Antibody variants against a Streptomyces DUF2267 protein

The target is a DUF2267 domain-containing protein from Streptomyces, or possibly one domain of it. The site is a largely helical surface where charged side chains border a nonpolar patch.

Target sequence: MTYGTFLSEVRDRGNYPDRGEAVRVSEAVMTLLGARLQPASARHLASQLPERMAGTVTHDGRGATTWSEGEFVERVRQATGAENTGVARRHAEAVCQTICDQVSGGERNKLLSQLPSGYAPLFGHPELH

Starting antibody Fv: VH: QVQLQESGPGLVKPSETLSLTCTVSGFSDDDDTFHWVRQAPGKGLEWLGVIDDDGEKSYNTPFTSRLTISVDTSKNQFSLKLSSVTAADTAVYYCAREYFSYLDHWGQGTLVTVSS VL: EIVLTQSPDFQSVTPKEKVTITCRASQSSISSLHWYQQKPDQSPKLLIKHAFLLLSGIPSRFSGSGSGTDFTLTINSLEAEDAATYYCQQQSNSRATFGQGTKLEIK

Backbone model:
């Protein structure tokens, strides 16, 4: 999937009025997702994304976080300027589900296994307890 | 990585056209979006406008009648022309690269003085 | 059209002091807020993206917070090298807006 195709899918899933909003939302969500992952996991995910997106996901390890799904969505709200957490959740879903379309089934399973189970719905998967 | 350099005349006479060029090095195949921002001596940053690699542009409202921003992709250059200048246009002029929604690389700036 | 208003315009500060700078947006529909540092005779430098995310290499004494219309930049235990002017910036509808700036000077 190319960078342009990635953004077109994010725009469609999020029902955004223009490409610029899809760009900003994608960068914010991917930066926060990368920060939620261990650095090696973020690099592995980045290797399956368009080159421009890879730089937004990787990090040097200083900021690996332990956010719950609720804390993650709140950070998305802050970073995107979303009106409320419902809107922020839609932003996160649009980007995370587009990532699932891009990456292999093995990478998707690895990604979900590293996150608390509450994250699964953001990726379009049911939460299992 | 991406580096930006402003160039152009440092002195411009009133009523003439100020013309600047921003040369970009560290070329990337990705979409690139560039801004022009100026700063009058002792004052804050004033956004002038933006252009993307498709040539789509947006200008700050007070400048829409006097400002032209253009791109020459064959030379990796962005240009600014500001017509009918006055002393109020004396400023340091910066070009800056937009990465997603923030300006992550800035040129060193070039001072343009408008004086008789 | 969105206006960013910073407070204070100017502050004279003592080293090791905690400093807080505010940025208020005229509308809550801004997409992202970023902070820049500009030292005398230098170009602006991106400090914090997305209200709270420090760029690599930025000292941990800097932090950002806020959402909606109210944002803050905090410097815990100010150092002499932090004497600079600080700007907030947002972008919406392909237009960028800067706050008027906050100048910090060391006593």
């Amino acid at each position: 999937m190319t960078y342009g195709t990635f953004l077109s899918e994010v725009r469609d899933r999020g029902n955004y009025p223009d490409r610029g909003e899809a760009v900003r939302v994608s960068e914010a969500v991917m930066t926060l997702l990368g920060a939620r992952l261990q650095p090696a996991s973020a690099r592995h995910l980045a290797s399956q994304l368009p080159e421009r997106m890879a730089g937004t996901v990787t990090h040097d390890g200083r900021g690996a976080t332990t956010w719950s799904e609720g804390e993650f969505v709140e950070r998305v709200r802050q970073a995107t300027g979303a009106e409320n957490t419902g809107v922020a959740r839609r932003h996160a879903e649009a980007v995370c589900q587009t990532i699932c379309d891009q990456v292999s089934g093995g990478e998707r399973n690895k990604l979900l296994s590293q996150l608390p189970s509450g994250y699964a719905p953001l990726f379009g998967h049911p939460e299992l307890h | 990585q991406v580096q930006l350099q402003e160039s152009g005349p440092g002195l411009v006479k009133p009523s003439e056209t100020l013309s600047l060029t921003c040369t970009v090095s560290g070329f990337s195949d990705d979409d690139d979006t560039f801004h022009w921002v100026r700063q009058a001596p002792g004052k804050g940053l004033e956004w002038l406008g933006v252009i993307d690699d498709d040539g789509e542009k947006s200008y700050n409202t007070p400048f829409t009648s006097r400002l032209t921003i253009s791109v020459d992709t064959s030379k990796n250059q962005f240009s600014l022309k500001l017509s009918s200048v006055t002393a109020a246009d004396t400023a340091v002029y910066y070009c800056a690269r937009e990465y997603f929604s923030y300006l992550d690389h800035w040129g060193q700036g070039t001072l343009v003085t408008v004086s008789s | 059209e969105i206006v960013l208003t910073q407070s204070p315009d100017f502050q004279s500060v003592t080293p090791k002091e905690k400093v807080t700078i505010t940025c208020r947006a005229s509308q809550s529909s801004i997409s992202s807020l970023h902070w820049y540092q500009q030292k005398p005779d230098q170009s602006p430098k991106l400090l914090i993206k997305h209200a709270f995310l420090l760029l690599s290499g930025i000292p941990s004494r800097f932090s950002g917070s806020g959402s909606g219309t109210d944002f803050t930049l905090t410097i815990n235990s100010l150092e002499a090298e932090d004497a600079a002017t600080y700007y907030c910036q947002q972008q919406s509808n392909s237009r960028a807006t800067f706050g008027q700036g906050t100048k910090l000077e060391i006593k």

All structures and outcomes here are predictions, with no affinity measurements behind them. Numbering is sequential along each chain.

At the start, target E27 forms a salt bridge with light-chain K49 and hydrogen bonds with light-chain H50 and heavy-chain Y102. Each trial mutates the reference, the best design so far, and only a variant that scores above it is carried forward.

1. What does light-chain F52Q do, given that this CDR-L2 ring lies against target L32, R75 and Q78? The variant scores below the reference. It cannot be placed reliably, but a flexible, polar glutamine is probably poor cover for the leucine and the neighboring side-chain carbons.

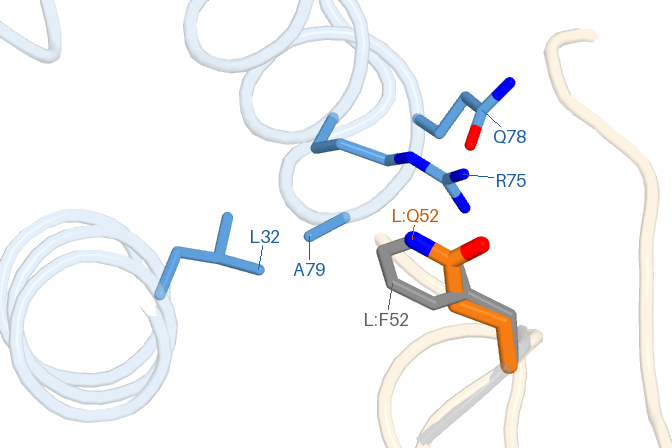
Light-chain F52Q overlaid on the reference pose near target L32, R75 and Q78, with the old side chain gray, the new one orange and the target blue. Dashes in these pictures mark polar contacts in a single prediction; the discussion ignores those that don't recur across predictions.

2. Heavy-chain Y99 hydrogen-bonds to the backbone of target R52, heavy-chain S101 meets target R24, and light-chain F52 covers target L32. How do heavy-chain Y99F and S101N fare with light-chain F52Y? Together they score below the reference. No dependable pose emerges, and no single mutation can be blamed.

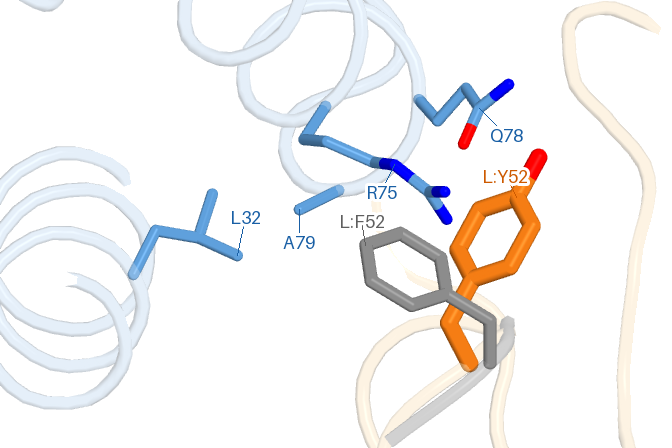
Light-chain F52Y overlaid on the reference pose beside target L32, R75 and Q78.

3. What about heavy-chain Y99F alone, which removes the CDR-H3 hydroxyl available to the backbone of target R52? It scores above the reference and is kept. The ring now rests against R52, while light-chain H50 loses its packing with target E27. Nonpolar contact may serve better here than a hydroxyl that must shed water to bond.

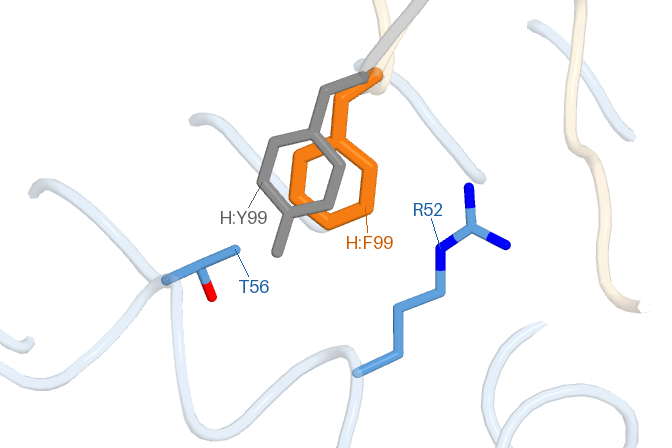
Heavy-chain Y99F with target R52 and T56.

4. Light-chain L55 in CDR-L2 only grazes target R62; what follows from L55K? The design falls far below the reference. Its pose is uncertain, though repulsion between lysine and arginine is a plausible cause.

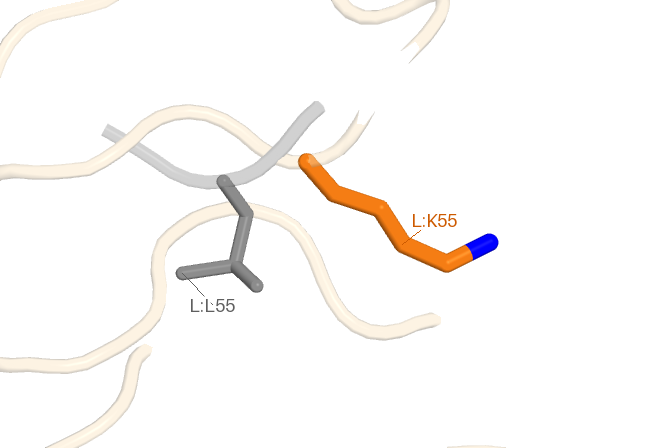
Light-chain L55K, with no target residue near enough to draw.

5. How does light-chain S56W fare, where serine brushes target D60 and R62? This one scores far below the reference. The new contacts are unresolved; tryptophan may be too bulky beside this target loop.

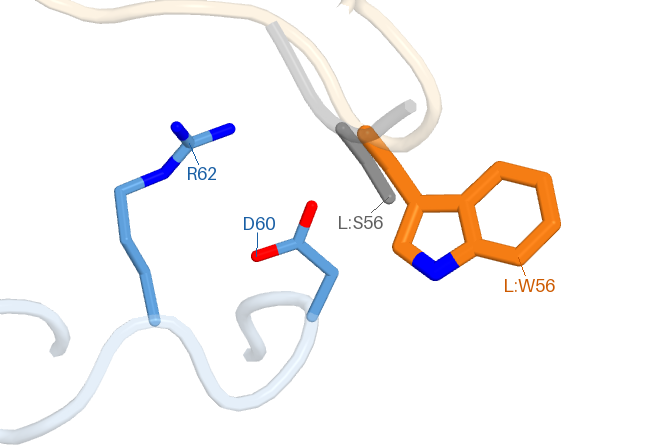
Light-chain S56W with target D60 and R62.

6. What comes of light-chain A51V, at a CDR-L2 position without consistent target contact? Scoring above the reference, it is carried forward. Valine just reaches target Q78, too faint a contact to explain the gain.

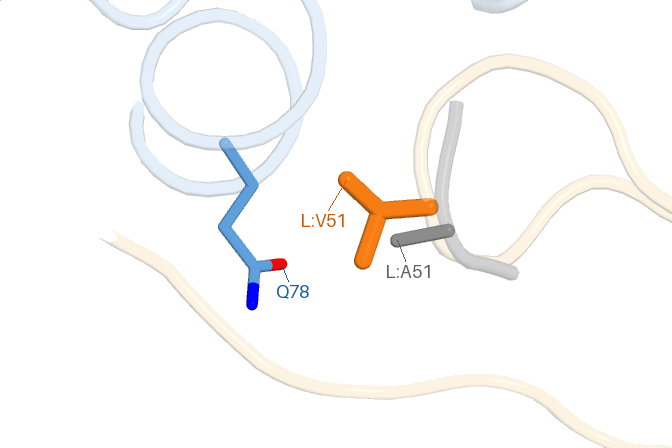
Light-chain A51V with target Q78.

7. Heavy-chain S101 in CDR-H3 leans on target R24; what is the effect of S101G? The result is below the reference. Glycine makes no lasting contact, and the loss, perhaps with added loop flexibility, is the likely cost.

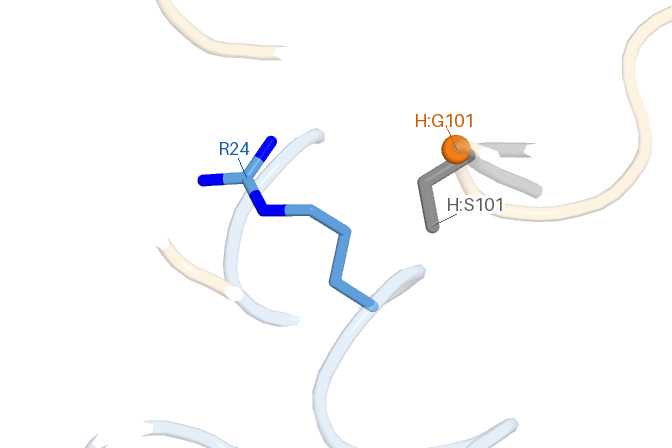
Heavy-chain S101G with target R24.

8. What does light-chain L53F do where the CDR-L2 leucine meets target T31 and L32? It scores above the reference and replaces it. Phenylalanine keeps T31 and trades L32 for target A35. The longer side chain seems suited to spanning these small residues, one helical turn apart.

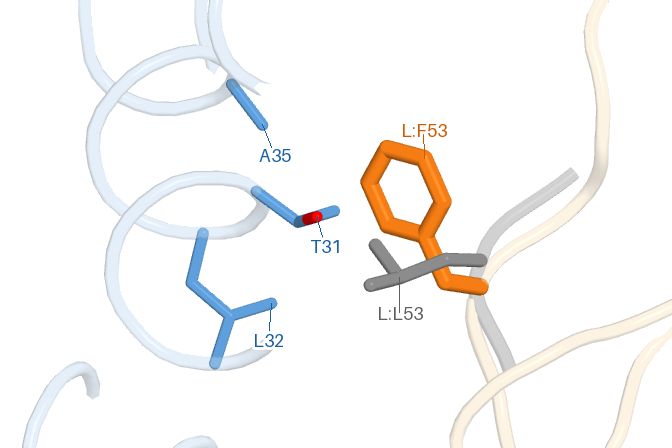
Light-chain L53F with target T31, L32 and A35.

9. With light-chain F53 in place and heavy-chain S101 still against target R24, how does heavy-chain S101G compare? Again it lands below the reference. The R24 contact goes, as does packing between heavy-chain F100 and target T56 and between light-chain H50 and target E27, suggesting that this serine helps position its neighbors.

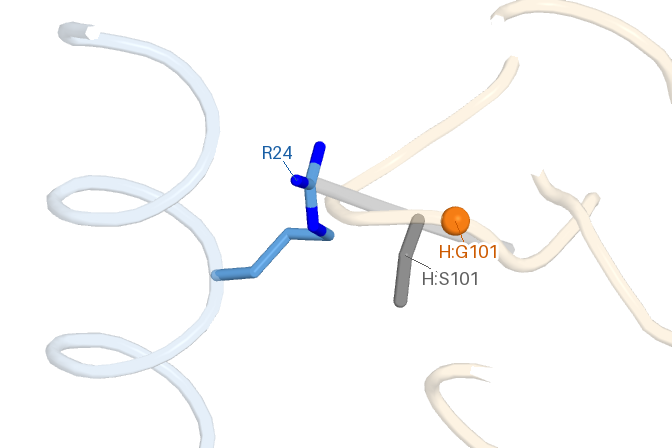
Heavy-chain S101G beside target R24.

10. Heavy-chain F100 in CDR-H3 sits among target V23, E27, M53 and T56; what does F100Y change? The tyrosine variant scores below the reference. It retains V23 and E27 but loses M53 and T56, perhaps because accommodating the hydroxyl shifts the ring.

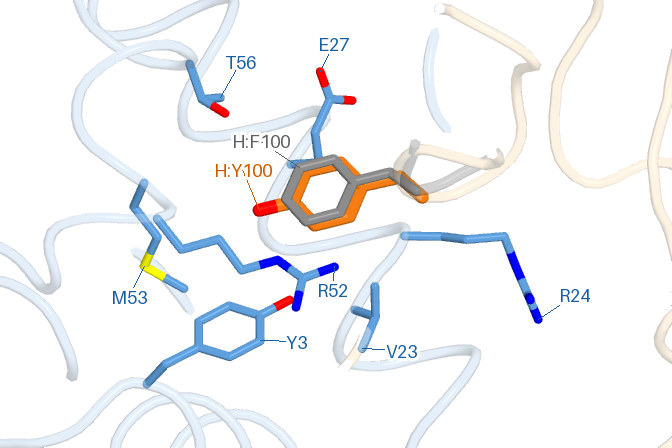
Heavy-chain F100Y with target V23, E27, M53 and T56.

11. What happens with light-chain H50Y, where the CDR-L2 histidine touches target A28 and hydrogen-bonds to target E27 and the A79 backbone? It comes in below the reference. Tyrosine touches the same residues but loses the A79 bond. Also lost are the bonds from light-chain S32 to target A79 and light-chain K49 to target T31, and heavy-chain F100's contact with target T56. The larger ring probably nudges the interface out of register.

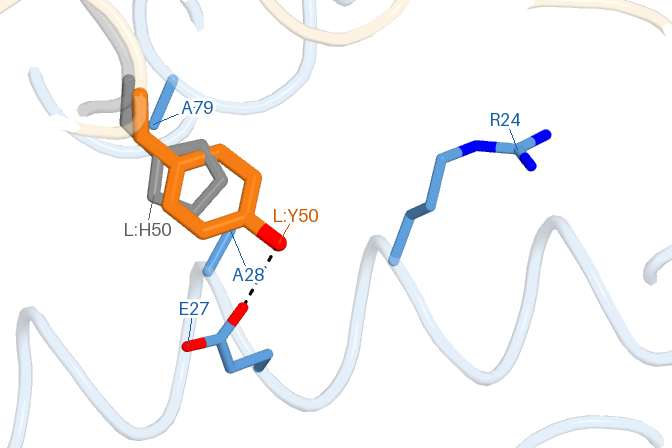
Light-chain H50Y with target E27, A28 and A79.

12. Heavy-chain D31 in CDR-H1 forms a salt bridge with target R19 and contacts target Y3 and R52. Heavy-chain F99 skims target R52 and T56, and heavy-chain Y102 bonds to target E27. What do D31E, F99L and Y102S do together? They score far below the reference, without a trustworthy pose. Serine may be too short to reach E27, but the effects cannot be separated.

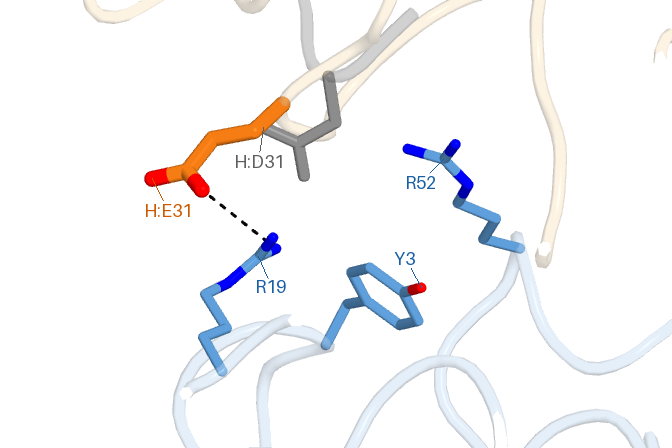
Heavy-chain D31E with target Y3, R19 and R52.

13. How does heavy-chain F100K fare, replacing the ring amid target V23, E27, M53 and T56? It drops far below the reference. Its placement is unclear; burying a charge beside valine and methionine may cost more than any pairing with E27 returns.

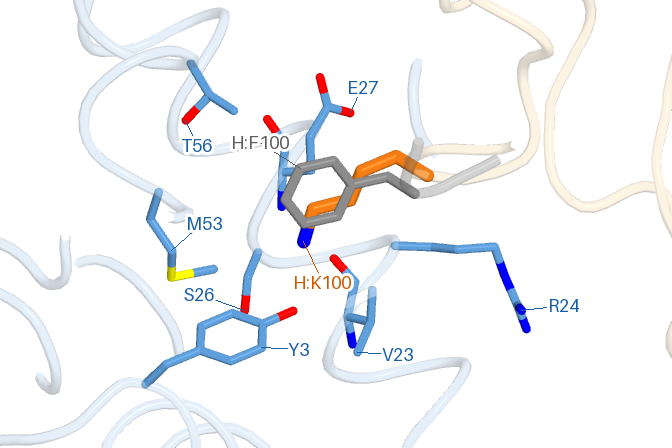
Heavy-chain F100K overlaid on the reference pose near target V23, E27, M53 and T56.

14. Light-chain F52 now contacts target W67 as well as L32, R75 and Q78; what does F52N do? The score is far below the reference's. No pose is convincing, but as with glutamine, an amide seems unable to replace the broad nonpolar ring.

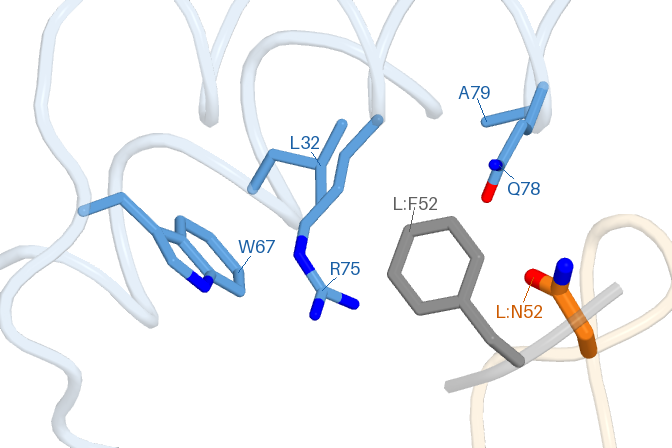
Light-chain F52N with target L32, W67, R75 and Q78.

15. What about light-chain F53R, where the ring spans target T31 and A35? Arginine puts the design far below the reference. Its contacts cannot be assigned, though these uncharged residues probably offer little to offset a partly buried charge.

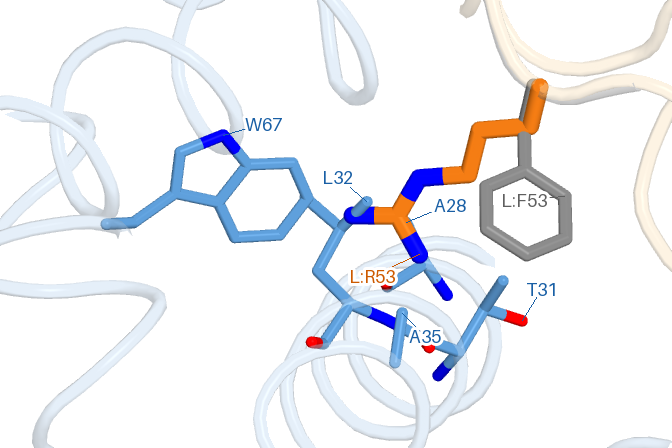
Light-chain F53R overlaid on the reference pose near target T31, L32 and A35.

16. Heavy-chain E98 has no regular target contact, heavy-chain F100 meets target V23, E27, M53 and T56, and heavy-chain S101 meets target R24. How do E98D, F100S and S101G fare together? They score above the reference, and all are kept. Heavy-chain S100 holds only target E27, while heavy-chain D98 and G101 graze target R52 and R24, respectively. Heavy-chain F99 gains contact with target E27 and a hydrogen bond from its backbone to target R52. Smaller residues may let CDR-H3 settle differently, which would explain why S101G is tolerated here, but no one mutation earns the credit.

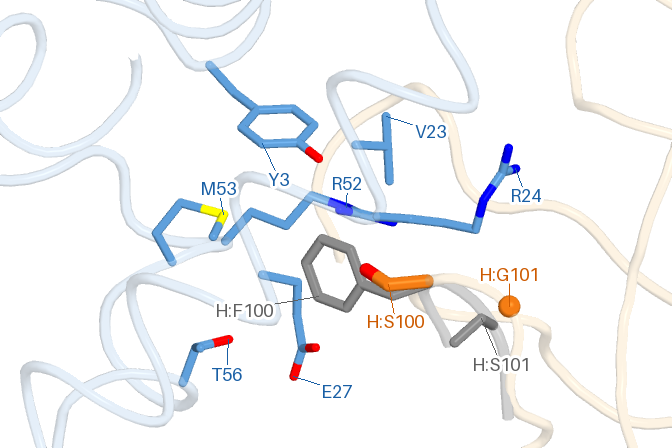
Heavy-chain F100S and S101G with target V23, R24, E27 and R52.

17. Heavy-chain D29 brushes target R52, light-chain framework residue K49 bonds to target E27 and T31, and light-chain F52 covers target L32, R75 and Q78. What results from heavy-chain D29F with light-chain K49F and F52N? The combination scores far below the reference and has no reliable pose. F52N was very costly alone and may suffice, though removing the E27 salt bridge could contribute.

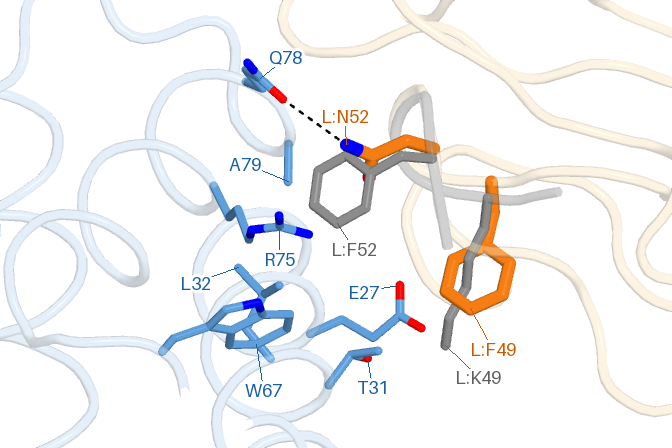
Light-chain F52N and K49F with target E27, T31, L32, R75 and Q78.

The best design comes from trial 16 and scores far above the start, with a confidently predicted interface. It carries heavy-chain E98D, Y99F, F100S and S101G, and light-chain A51V and L53F.

Final sequence: VH: QVQLQESGPGLVKPSETLSLTCTVSGFSDDDDTFHWVRQAPGKGLEWLGVIDDDGEKSYNTPFTSRLTISVDTSKNQFSLKLSSVTAADTAVYYCARDFSGYLDHWGQGTLVTVSS VL: EIVLTQSPDFQSVTPKEKVTITCRASQSSISSLHWYQQKPDQSPKLLIKHVFFLLSGIPSRFSGSGSGTDFTLTINSLEAEDAATYYCQQQSNSRATFGQGTKLEIK

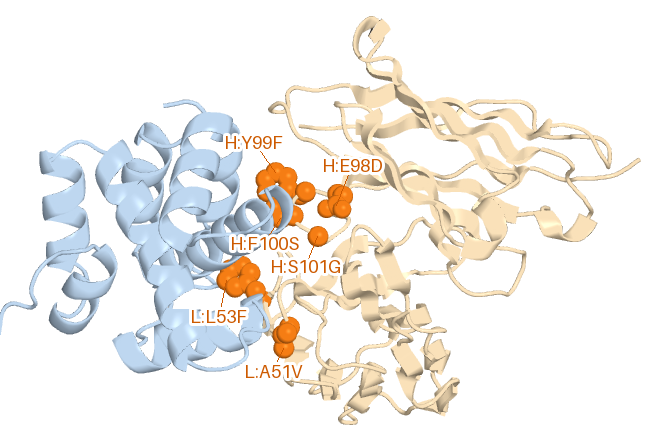
The final complex, with the target pale blue, the binder pale orange and side chains that differ from the start as orange spheres.

The predictions favor a binder that surrounds target E27 with polar partners: light-chain K49, heavy-chain Y102 and a compact light-chain H50, which also bonds to the backbone of target A79. Alongside, they favor nonpolar rings, with light-chain F52 over target L32, R75 and Q78 and light-chain F53 across target T31 and A35. Valine is preferred to alanine at light-chain 51.

In the final model, acidic heavy-chain D31 and D32 pair with target R19 and R52, respectively, and heavy-chain F99 lies against target E27 and R52. The small heavy-chain residues D98, S100 and G101 are favored as a set, although glycine alone is not.

The predictions disfavor amides at light-chain 52, positive charge at light-chain 53 or 55 or heavy-chain 100, tyrosine at light-chain 50 or heavy-chain 100, and tryptophan at light-chain 56.